Mutating a nanobody against a glutaredoxin

The target is a glutaredoxin from Gammaproteobacteria.

Target sequence: MAKIEIYTKHYCPHCKAAKHTLKRLGLTYREIEVSDNPTRLNEMKNRSQRRTVPQIFVGDHHVGGNDDLVASIRSGNFEQILERQGITHNAK

Starting nanobody, numbered sequentially rather than by an antibody scheme: QLQLVESGGGLVQAGGSMRLSCAASGTSSIVIAGWHRQAPGKQRELVAKILFSMPAYDDSVKGRFTISRDNTKNTVYLQMNSLKVEDTAVYYCAAIGVFDIGETYWGQGTQVTVSS

Computed backbone of the complex, before any changes:
């Protein structure tokens, strides 16, 4: 089952924006909070090659941060990513 | 960024069919659109939505309703077949555009009345 995952920290406006966008599109996601959690933070850095939050994944595909998410929606790339990863959405 | 105008509502006998249209105008392409309905004395409920080209339906309408879109006309449709009296409601179109992900735009609603 493909999943959307987002790495976040406490007090992160870009994280809130990204989560809000995913919810408004009717997409479920797993939040991985990395504040005071070195194991999860290292996981994020290894997967994304980035040091900052948010970092968004669709399955194994790295979307990036909030600006990358919005850009991918506008360009049509996000639609392609969802299709390739087999993501569905629900009416609830 | 978007203005939505519903059309196609009216009176129909049970078992009949009706197609609703939601014409969008403005500067933004639709990312996700949906149809909601509100019967008298009830809360507005989602009926169907379409994210990009992927539809999803409430269980109460699966197999009877089809949501679709025509990007060349910037219009979203709801084909309603096998209509039942309990489908009677005001139907509202809602959408989110690519240039303002933070805003949900709503139409004014169109009445659908299903008579026995």
């Amino acid at each position: 089952m493909a999943k959307i995952e987002i790495y976040t920290k406490h007090y992160c406006p870009h994280c809130k924006a990204a989560k809000h966008t995913l919810k408004r599109l009717g997409l479920t996601y797993r939040e991985i909070e990395v504040s005071d959690n070195p194991t999860r933070l290292n996981e994020m850095k290894n997967r994304s090659q980035r040091r900052t939050v948010p970092q968004i994944f669709v399955g194994d595909h790295h979307v990036g941060g909030n600006d990358d998410l919005v850009a991918s929606i506008r360009s049509g790339n996000f639609e392609q990513i969802l299709e390739r990863q087999g993501i569905t959405h629900n009416a609830k | 960024q978007l203005q939505l105008v519903e059309s196609g509502g009216g009176l129909v006998q049970a078992g009949g069919s009706m197609r609703l249209s939601c014409a969008a105008s403005g500067t933004s392409s639709i990312v996700i659109a949906g149809w909601h309905r509100q019967a008298p004395g009830k809360q507005r409920e989602l009926v169907a939505k379409i994210l990009f080209s992927m539809p999803a339906y409430d269980d109460s309408v699966k197999g009877r309703f089809t949501i679709s879109r025509d990007n060349t006309k910037n219009t979203v449709y709801l084909q309603m077949n096998s209509l039942k009296v309990e489908d009677t409601a005001v139907y509202y179109c809602a959408a989110i555009g690519v240039f303002d992900i933070g805003e949900t735009y709503w139409g004014q609603g169109t009445q659908v009345t299903v008579s026995s």

All structures and binding outcomes here are computed predictions, not measurements.

Trial 1. Can I change the binder's Val31 to Trp, Gly102 to Tyr and Thr104 to Tyr without worrying about losing binding?

Prediction: No, binding likely drops. In the starting design, Val31 in CDR1 rests against target Ile73, while in CDR3 Gly102 grazes target Arg24 and Thr104 hydrogen-bonds to it. The variant cannot be placed reliably on the target, so its contacts are unknown. The aromatic rings may be too bulky, but no single mutation can be blamed. The starting design remains the parent, meaning the best design so far, on which the next trial builds.

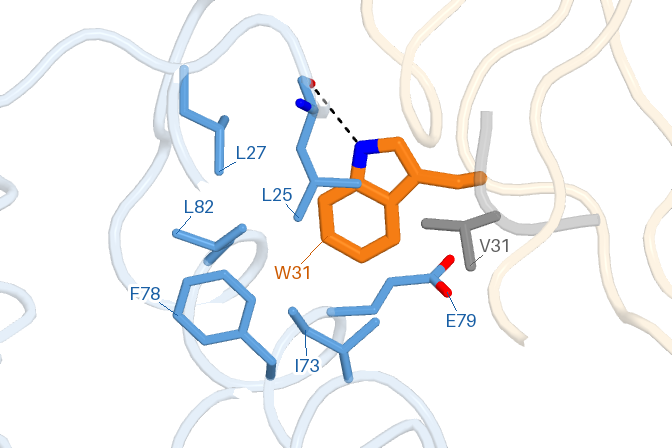
Binder Val31 to Trp near target Leu25, Ile73 and Phe78, with the old side chain gray, the new one orange and target residues blue. Each close-up shows one of several predicted models, with close polar atoms joined by dashes; only those that persist from model to model count as bonds in the text.

Trial 2. After changing Leu51 to Gln, how well does this binder bind?

Prediction: Probably less well than before. Leu51 in CDR2 nestles against target Leu25, Leu27 and His89. Gln hydrogen-bonds to target His89 and the backbone of Leu25 and Ala91, but loses Leu27, and the binder shifts. Binder Phe52 and Ser53 gain contacts while Leu46 and Lys49 lose some. The new hydrogen bonds apparently do not make up for disturbing a hydrophobic fit. Leu51 stays.

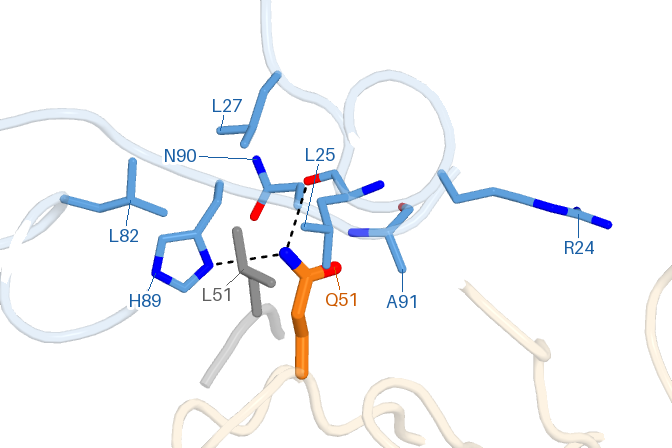
Binder Leu51 to Gln, with target Leu25, Leu27, His89 and Ala91.

Trial 3. Does Phe99 to Ser strengthen the binder's hold on the target?

Prediction: No, modelled binding stays roughly where it was. Phe99 in CDR3 only brushes target Arg74, and Ser does the same. Losing a whole ring with so little effect suggests that this side chain contributes little to the interface. The parent is unchanged.

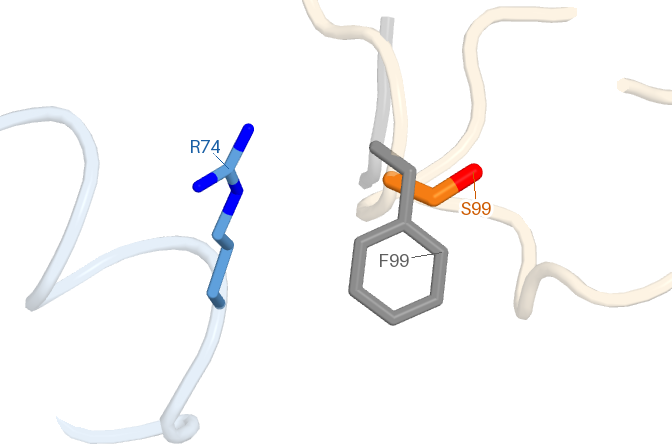
Binder Phe99 to Ser beside target Arg74.

Trial 4. Does Lys49 to Ser make this nanobody a weaker binder?

Prediction: No, it is expected to be a much stronger one. Lys49 in CDR2 lies against target His89 and Ala91 and hydrogen-bonds to the backbone of Asn90, all in the target's C-terminal tail. Ser replaces these contacts with a hydrogen bond to His89. Lysine is costly to immobilize and to strip of water, so a small, neutral hydroxyl may suit this spot better. The variant becomes the parent.

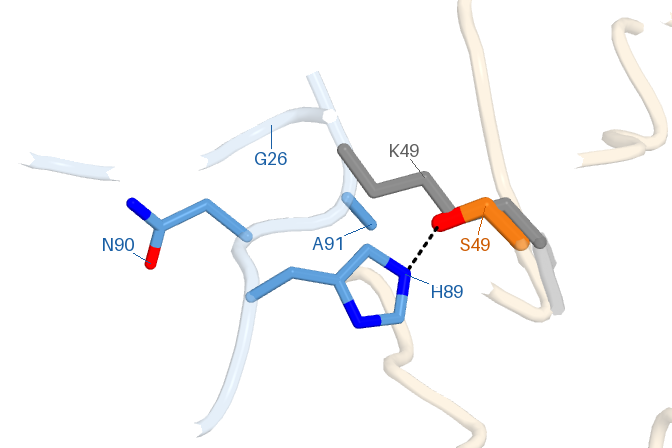
Binder Lys49 to Ser, with target Gly26, His89, Asn90 and Ala91.

Trial 5. Is the Ile32 to Arg variant better, worse or the same as the parent for binding the target?

Prediction: Better. Ile32 in CDR1 leans on target Leu25. Arg keeps that contact and adds hydrogen bonds to the backbone of target Arg24 and Asn90, while binder Ser49 gains contact with target Ala91. Arginine's hydrocarbon stem can stand in for isoleucine, and its guanidinium tip seems to tie the end of a target helix to the tail. Arg32 is carried forward.

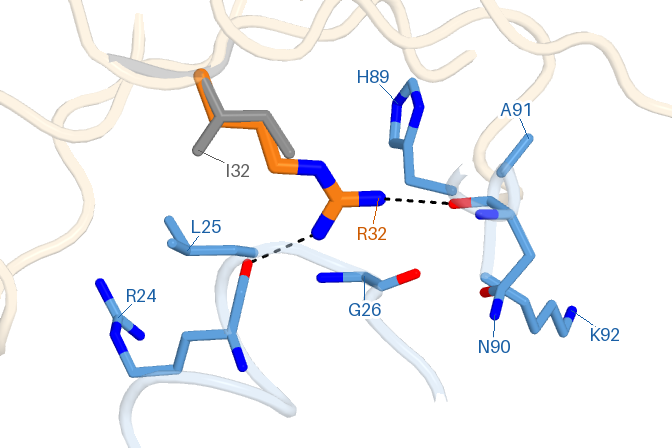
Binder Ile32 to Arg, with target Arg24, Leu25, Asn90 and Ala91.

Trial 6. Does binding rise after the binder's Ser53 is changed to Arg?

Prediction: No, computed binding stays flat. Ser53 in CDR2 makes only glancing contact with target Glu79. Arg could in principle pair with that carboxylate, but it stays just as peripheral and no salt bridge appears. The parent keeps Ser53.

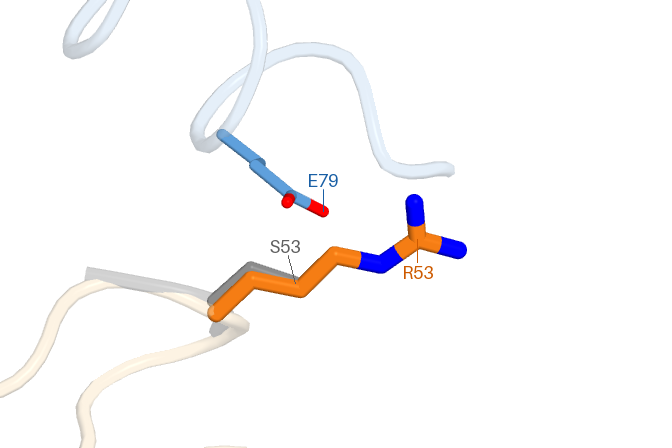
Binder Ser53 to Arg beside target Glu79.

Trial 7. Can I order the Phe99 to Tyr variant without fear of losing binding?

Prediction: Yes, binding should hold steady. Tyr settles against target Arg74, which Phe only skims. Aromatic rings often pair well with arginine, but the closer contact brings no clear predicted gain, in keeping with the tolerance for Ser here. The mutation is not adopted.

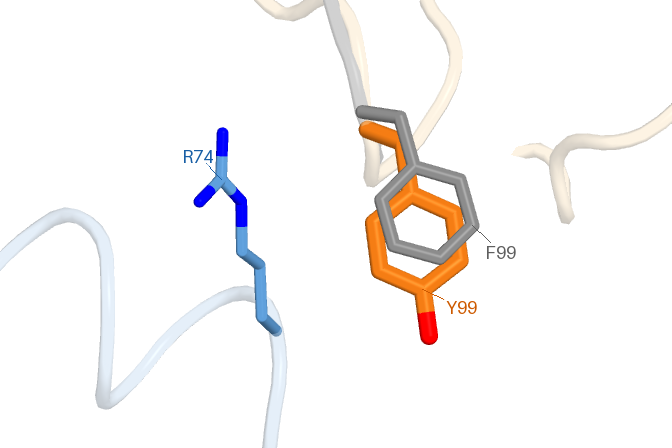
Binder Phe99 to Tyr beside target Arg74.

Trial 8. After changing Tyr57 to Val, how well does the nanobody bind?

Prediction: Probably about as well as before. Either residue at this CDR2 position is only just within reach of target Ala91, so the smaller side chain has little to lose there. The parent keeps Tyr57.

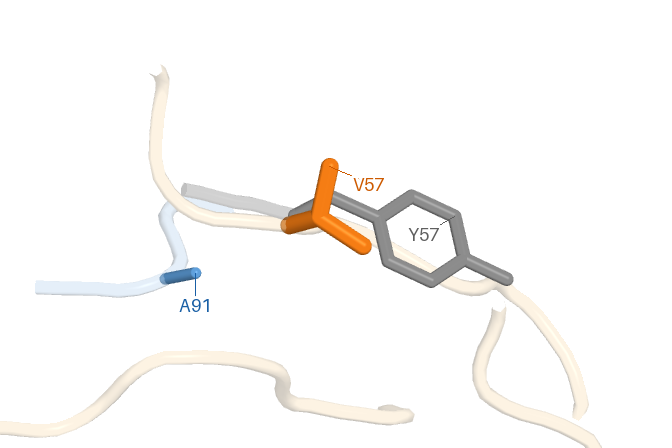
Binder Tyr57 to Val beside target Ala91.

Trial 9. Do Ser53 to Arg, Phe99 to Tyr and Ile101 to Leu together strengthen the binder's hold?

Prediction: Yes, they strengthen modelled binding. Arg53 and Tyr99 have only marginal contact with target Glu79 and Arg74, respectively. In CDR3, Leu101 preserves isoleucine's backbone hydrogen bond to target Arg24 and its contact with Ile73, and also reaches target Val70. Since the other two mutations change little alone, a better hydrophobic fit by Leu is a plausible cause, but it is not tested separately and the effect could be joint. All three pass into the new parent.

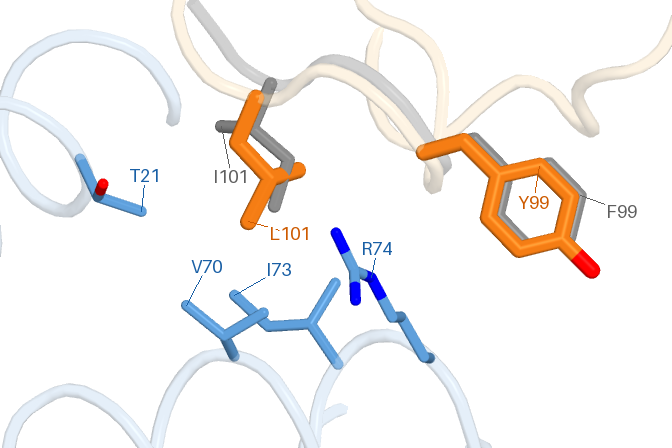
Binder Ile101 to Leu and Phe99 to Tyr, with target Thr21, Val70, Ile73 and Arg74.

Trial 10. Does Leu101 to Trp make the nanobody a weaker binder?

Prediction: Yes, it is expected to be weaker. Trp retains leucine's contacts, adds target Thr21 and Arg74, and hydrogen-bonds to Thr21. Binder Met54 also gains contact with target Glu83. However, binder Val31 loses target Ile73, and binder Glu103 loses its backbone hydrogen bond to target Arg24. The large indole seems to make its contacts at its neighbours' expense. Leu101 stays.

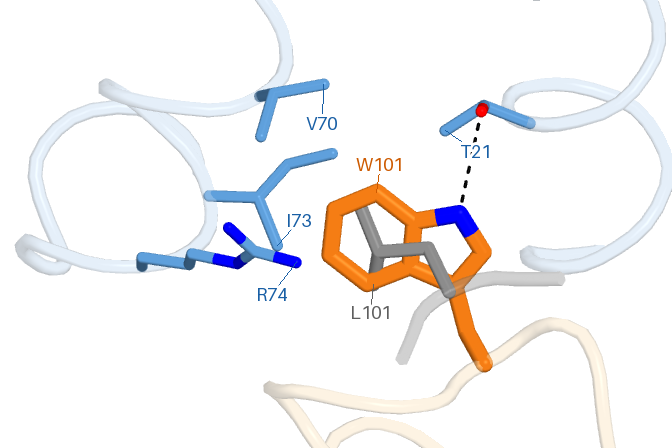
Binder Leu101 to Trp, with target Thr21, Val70, Ile73 and Arg74.

Trial 11. Does the Ala56 to Asn variant bind better, worse or the same as the parent?

Prediction: Worse. Ala56 in CDR2 fits against target His89, Asn90 and Ala91. Asn holds on to His89 and hydrogen-bonds to its backbone but gives up the others, and binder Ser49 also loses target Ala91. The larger, polar side chain may keep the tail from lying close. Ala56 is retained.

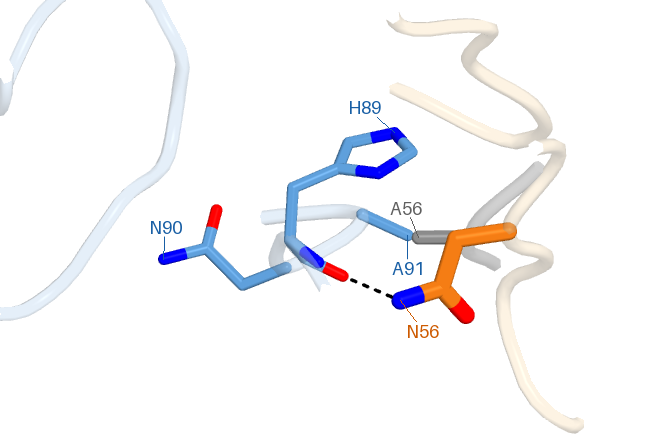
Binder Ala56 to Asn, with target His89, Asn90 and Ala91.

Trial 12. Does binding rise when the binder's Val98 is changed to Leu?

Prediction: No, it is expected to stay flat. Both residues at this CDR3 position lie against target Ile73 and Arg74 and hydrogen-bond to Arg74 through their own backbone. The extra carbon appears to be accommodated without adding anything. The parent keeps Val98.

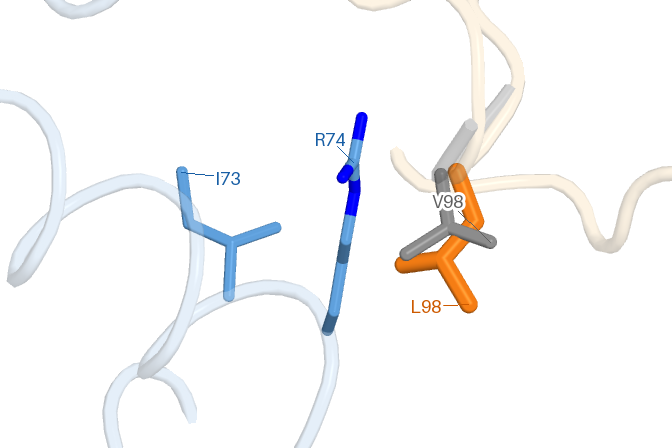
Binder Val98 to Leu, with target Ile73 and Arg74.

Trial 13. Can I change the binder's Ala56 to Ser without giving up binding?

Prediction: No, binding likely drops. Ser touches target His89 and Ala91 and hydrogen-bonds to their backbone, but lacks alanine's contact with Asn90. As with Asn, new hydrogen bonds bring no predicted benefit. A polar group must shed water to enter an interface, which may be why a plain methyl does better here. Ala56 stays.

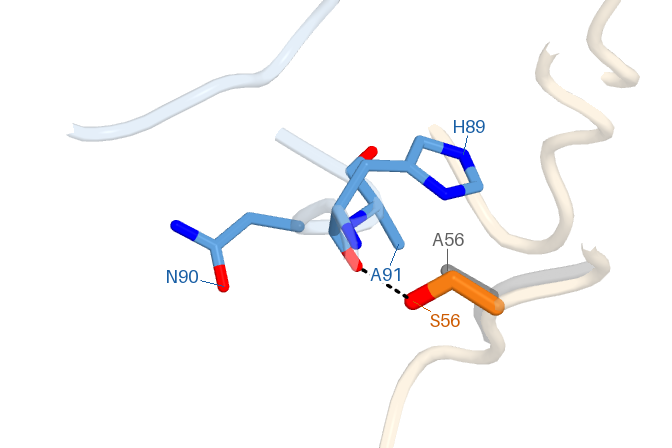
Binder Ala56 to Ser, with target His89, Asn90 and Ala91.

Trial 14. After changing Arg32 to Gln, how well does this binder bind?

Prediction: Probably far less well than before. Gln still touches target Leu25 and hydrogen-bonds to its backbone, but the bonds to the backbone of target Arg24 and Asn90 disappear. Shorter and uncharged, it apparently cannot bridge helix and tail as arginine does. The parent keeps Arg32.

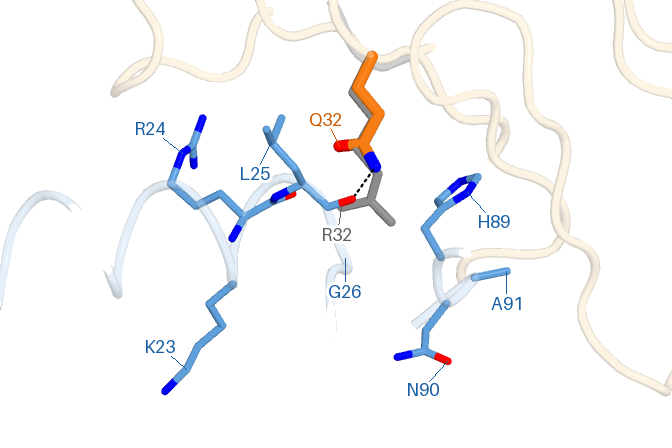
Binder Arg32 to Gln, with target Arg24, Leu25, Gly26 and Asn90.

Trial 15. Do Val31 to Trp, Tyr99 to Gln and Leu101 to Phe tighten the binder's grip?

Prediction: No, modelled binding gets much weaker. Trp31 keeps target Ile73 but loses Leu25, which Val31 touches in this parent. Gln99 has no lasting contact, and Phe101 trades target Ile73 for Thr21. Binder Val98 also loses target Ile73 and its backbone hydrogen bond to Arg74. Excess bulk at 31 and 101 would fit trials 1 and 10, though the three effects cannot be separated. None is kept.

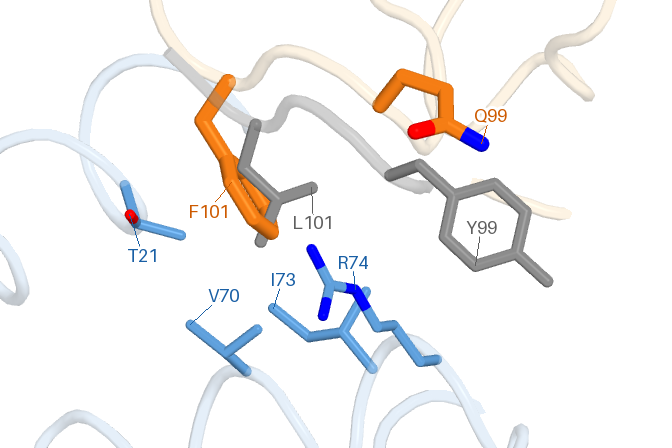
Binder Leu101 to Phe and Tyr99 to Gln, with target Thr21, Val70, Ile73 and Arg74.

Trial 16. Does Ser49 to Asp make this a weaker binder?

Prediction: Yes, it is computed to be weaker. Asp preserves the hydrogen bond to target His89 but loses serine's close fit against His89 and Ala91. With Lys and Asp both faring worse than Ser, the position seems to prefer a small, uncharged side chain. Ser49 remains.

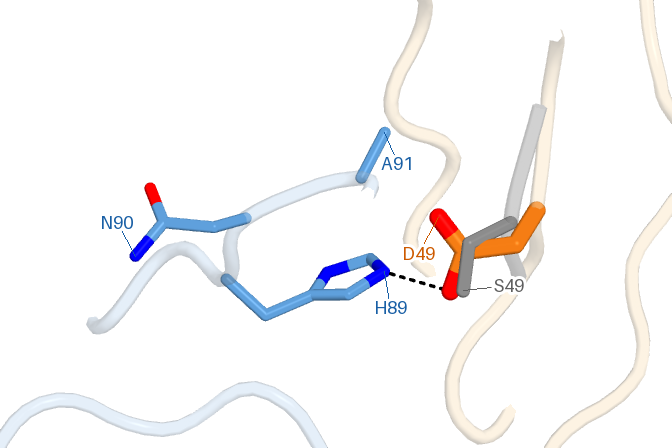
Binder Ser49 to Asp, with target His89, Asn90 and Ala91.

Trial 17. With Arg32 to Glu, Leu51 to Val and Gly102 to Asp, is the binder better, worse or the same as the parent?

Prediction: Far worse. Glu32 loses arginine's hydrogen bonds and only skirts the target, and the shorter Val51 no longer reaches target Leu27. Asp102 gains hydrogen bonds to target His20 and, through its backbone, Arg24. Binder Met54 gains a backbone hydrogen bond to target His89 but loses Leu82, and binder Ser49 and Val98 lose contacts too. Trial 14 makes the loss of Arg32 a likely contributor, although the others may share the blame. The parent stands.

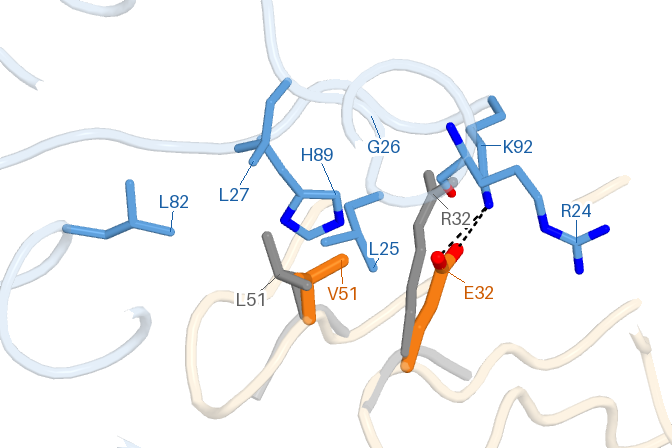
Binder Arg32 to Glu and Leu51 to Val, with target Arg24, Leu25, Leu27 and His89.

Trial 18. Does binding rise after the binder's Asp58 is changed to Glu?

Prediction: No, modelled binding stays level. Both acids sit at the rim of the interface, scarcely meeting target Ala91, and the longer one finds no new partner. The parent keeps Asp58.

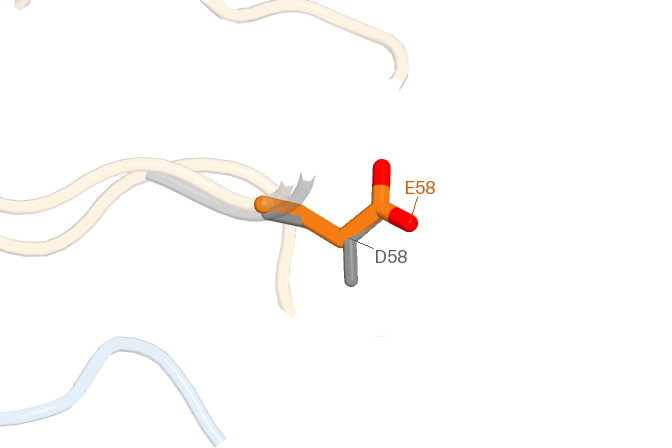
Binder Asp58 to Glu, with no target residue near enough to be drawn.

Trial 19. Can I order the Ile96 to Asp variant without worrying about losing binding?

Prediction: No, binding likely drops sharply. Ile96 in CDR3 lies against target Arg24, and Asp turns that contact into a salt bridge. The contacts alone do not explain so large a loss. Possibly the ion pair cannot repay the cost of dehydrating a carboxylate and removing a nonpolar surface from beside the arginine. Ile96 stays.

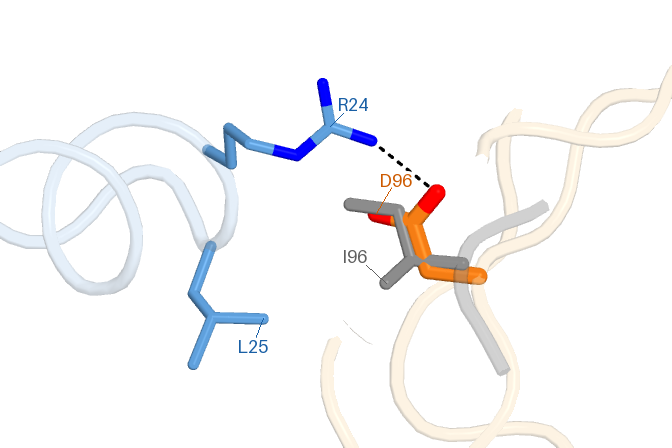
Binder Ile96 to Asp, with target Arg24 and Leu25.

The best design overall comes from trial 9 and carries Ile32 to Arg, Lys49 to Ser, Ser53 to Arg, Phe99 to Tyr and Ile101 to Leu. It is predicted to bind far better than the starting nanobody, and its interface is modelled with confidence.

Final sequence: QLQLVESGGGLVQAGGSMRLSCAASGTSSIVRAGWHRQAPGKQRELVASILFRMPAYDDSVKGRFTISRDNTKNTVYLQMNSLKVEDTAVYYCAAIGVYDLGETYWGQGTQVTVSS

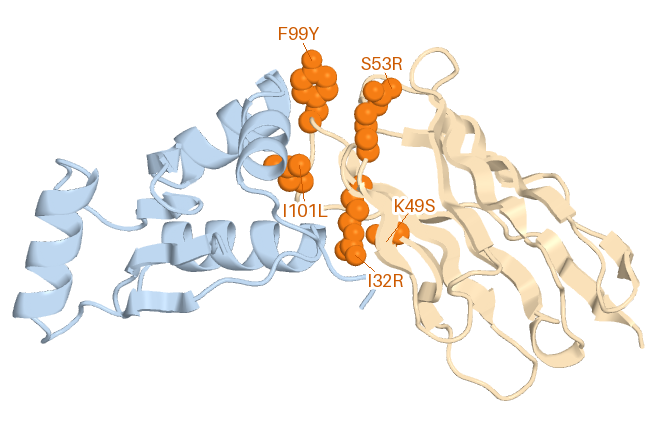
The whole final complex, with the target pale blue, the binder pale orange and the side chains that differ from the start as orange spheres.

Along the target's tail, from His89 to Ala91, the predictions favor small binder residues: a neutral Ser at 49 and a nonpolar Ala at 56. At binder position 32 they favor Arg, which reaches the backbone of both target Arg24 and Asn90.

On the neighbouring helices they favor moderately sized aliphatic side chains: binder Leu51 against target Leu25 and the adjoining Leu27, Ile96 against target Arg24, and probably Leu101 against target Val70 and Ile73. Binder Val31 and either Val or Leu at 98 also cover Ile73. Binder Leu46, Phe52 and Met54 add nonpolar contacts, and Glu103 and Thr104 hydrogen-bond to target Arg24, though no trial isolates their roles. Binder positions 53, 57, 58 and 99 tolerate the single mutations tried.

In the binder, the predictions disfavor charge at 49, polar replacements at 51 and 56, Asp at 96, loss of Arg32, and large aromatics at 101 and possibly 31. An added hydrogen bond or salt bridge is often not enough to offset the loss of a close nonpolar fit on this target.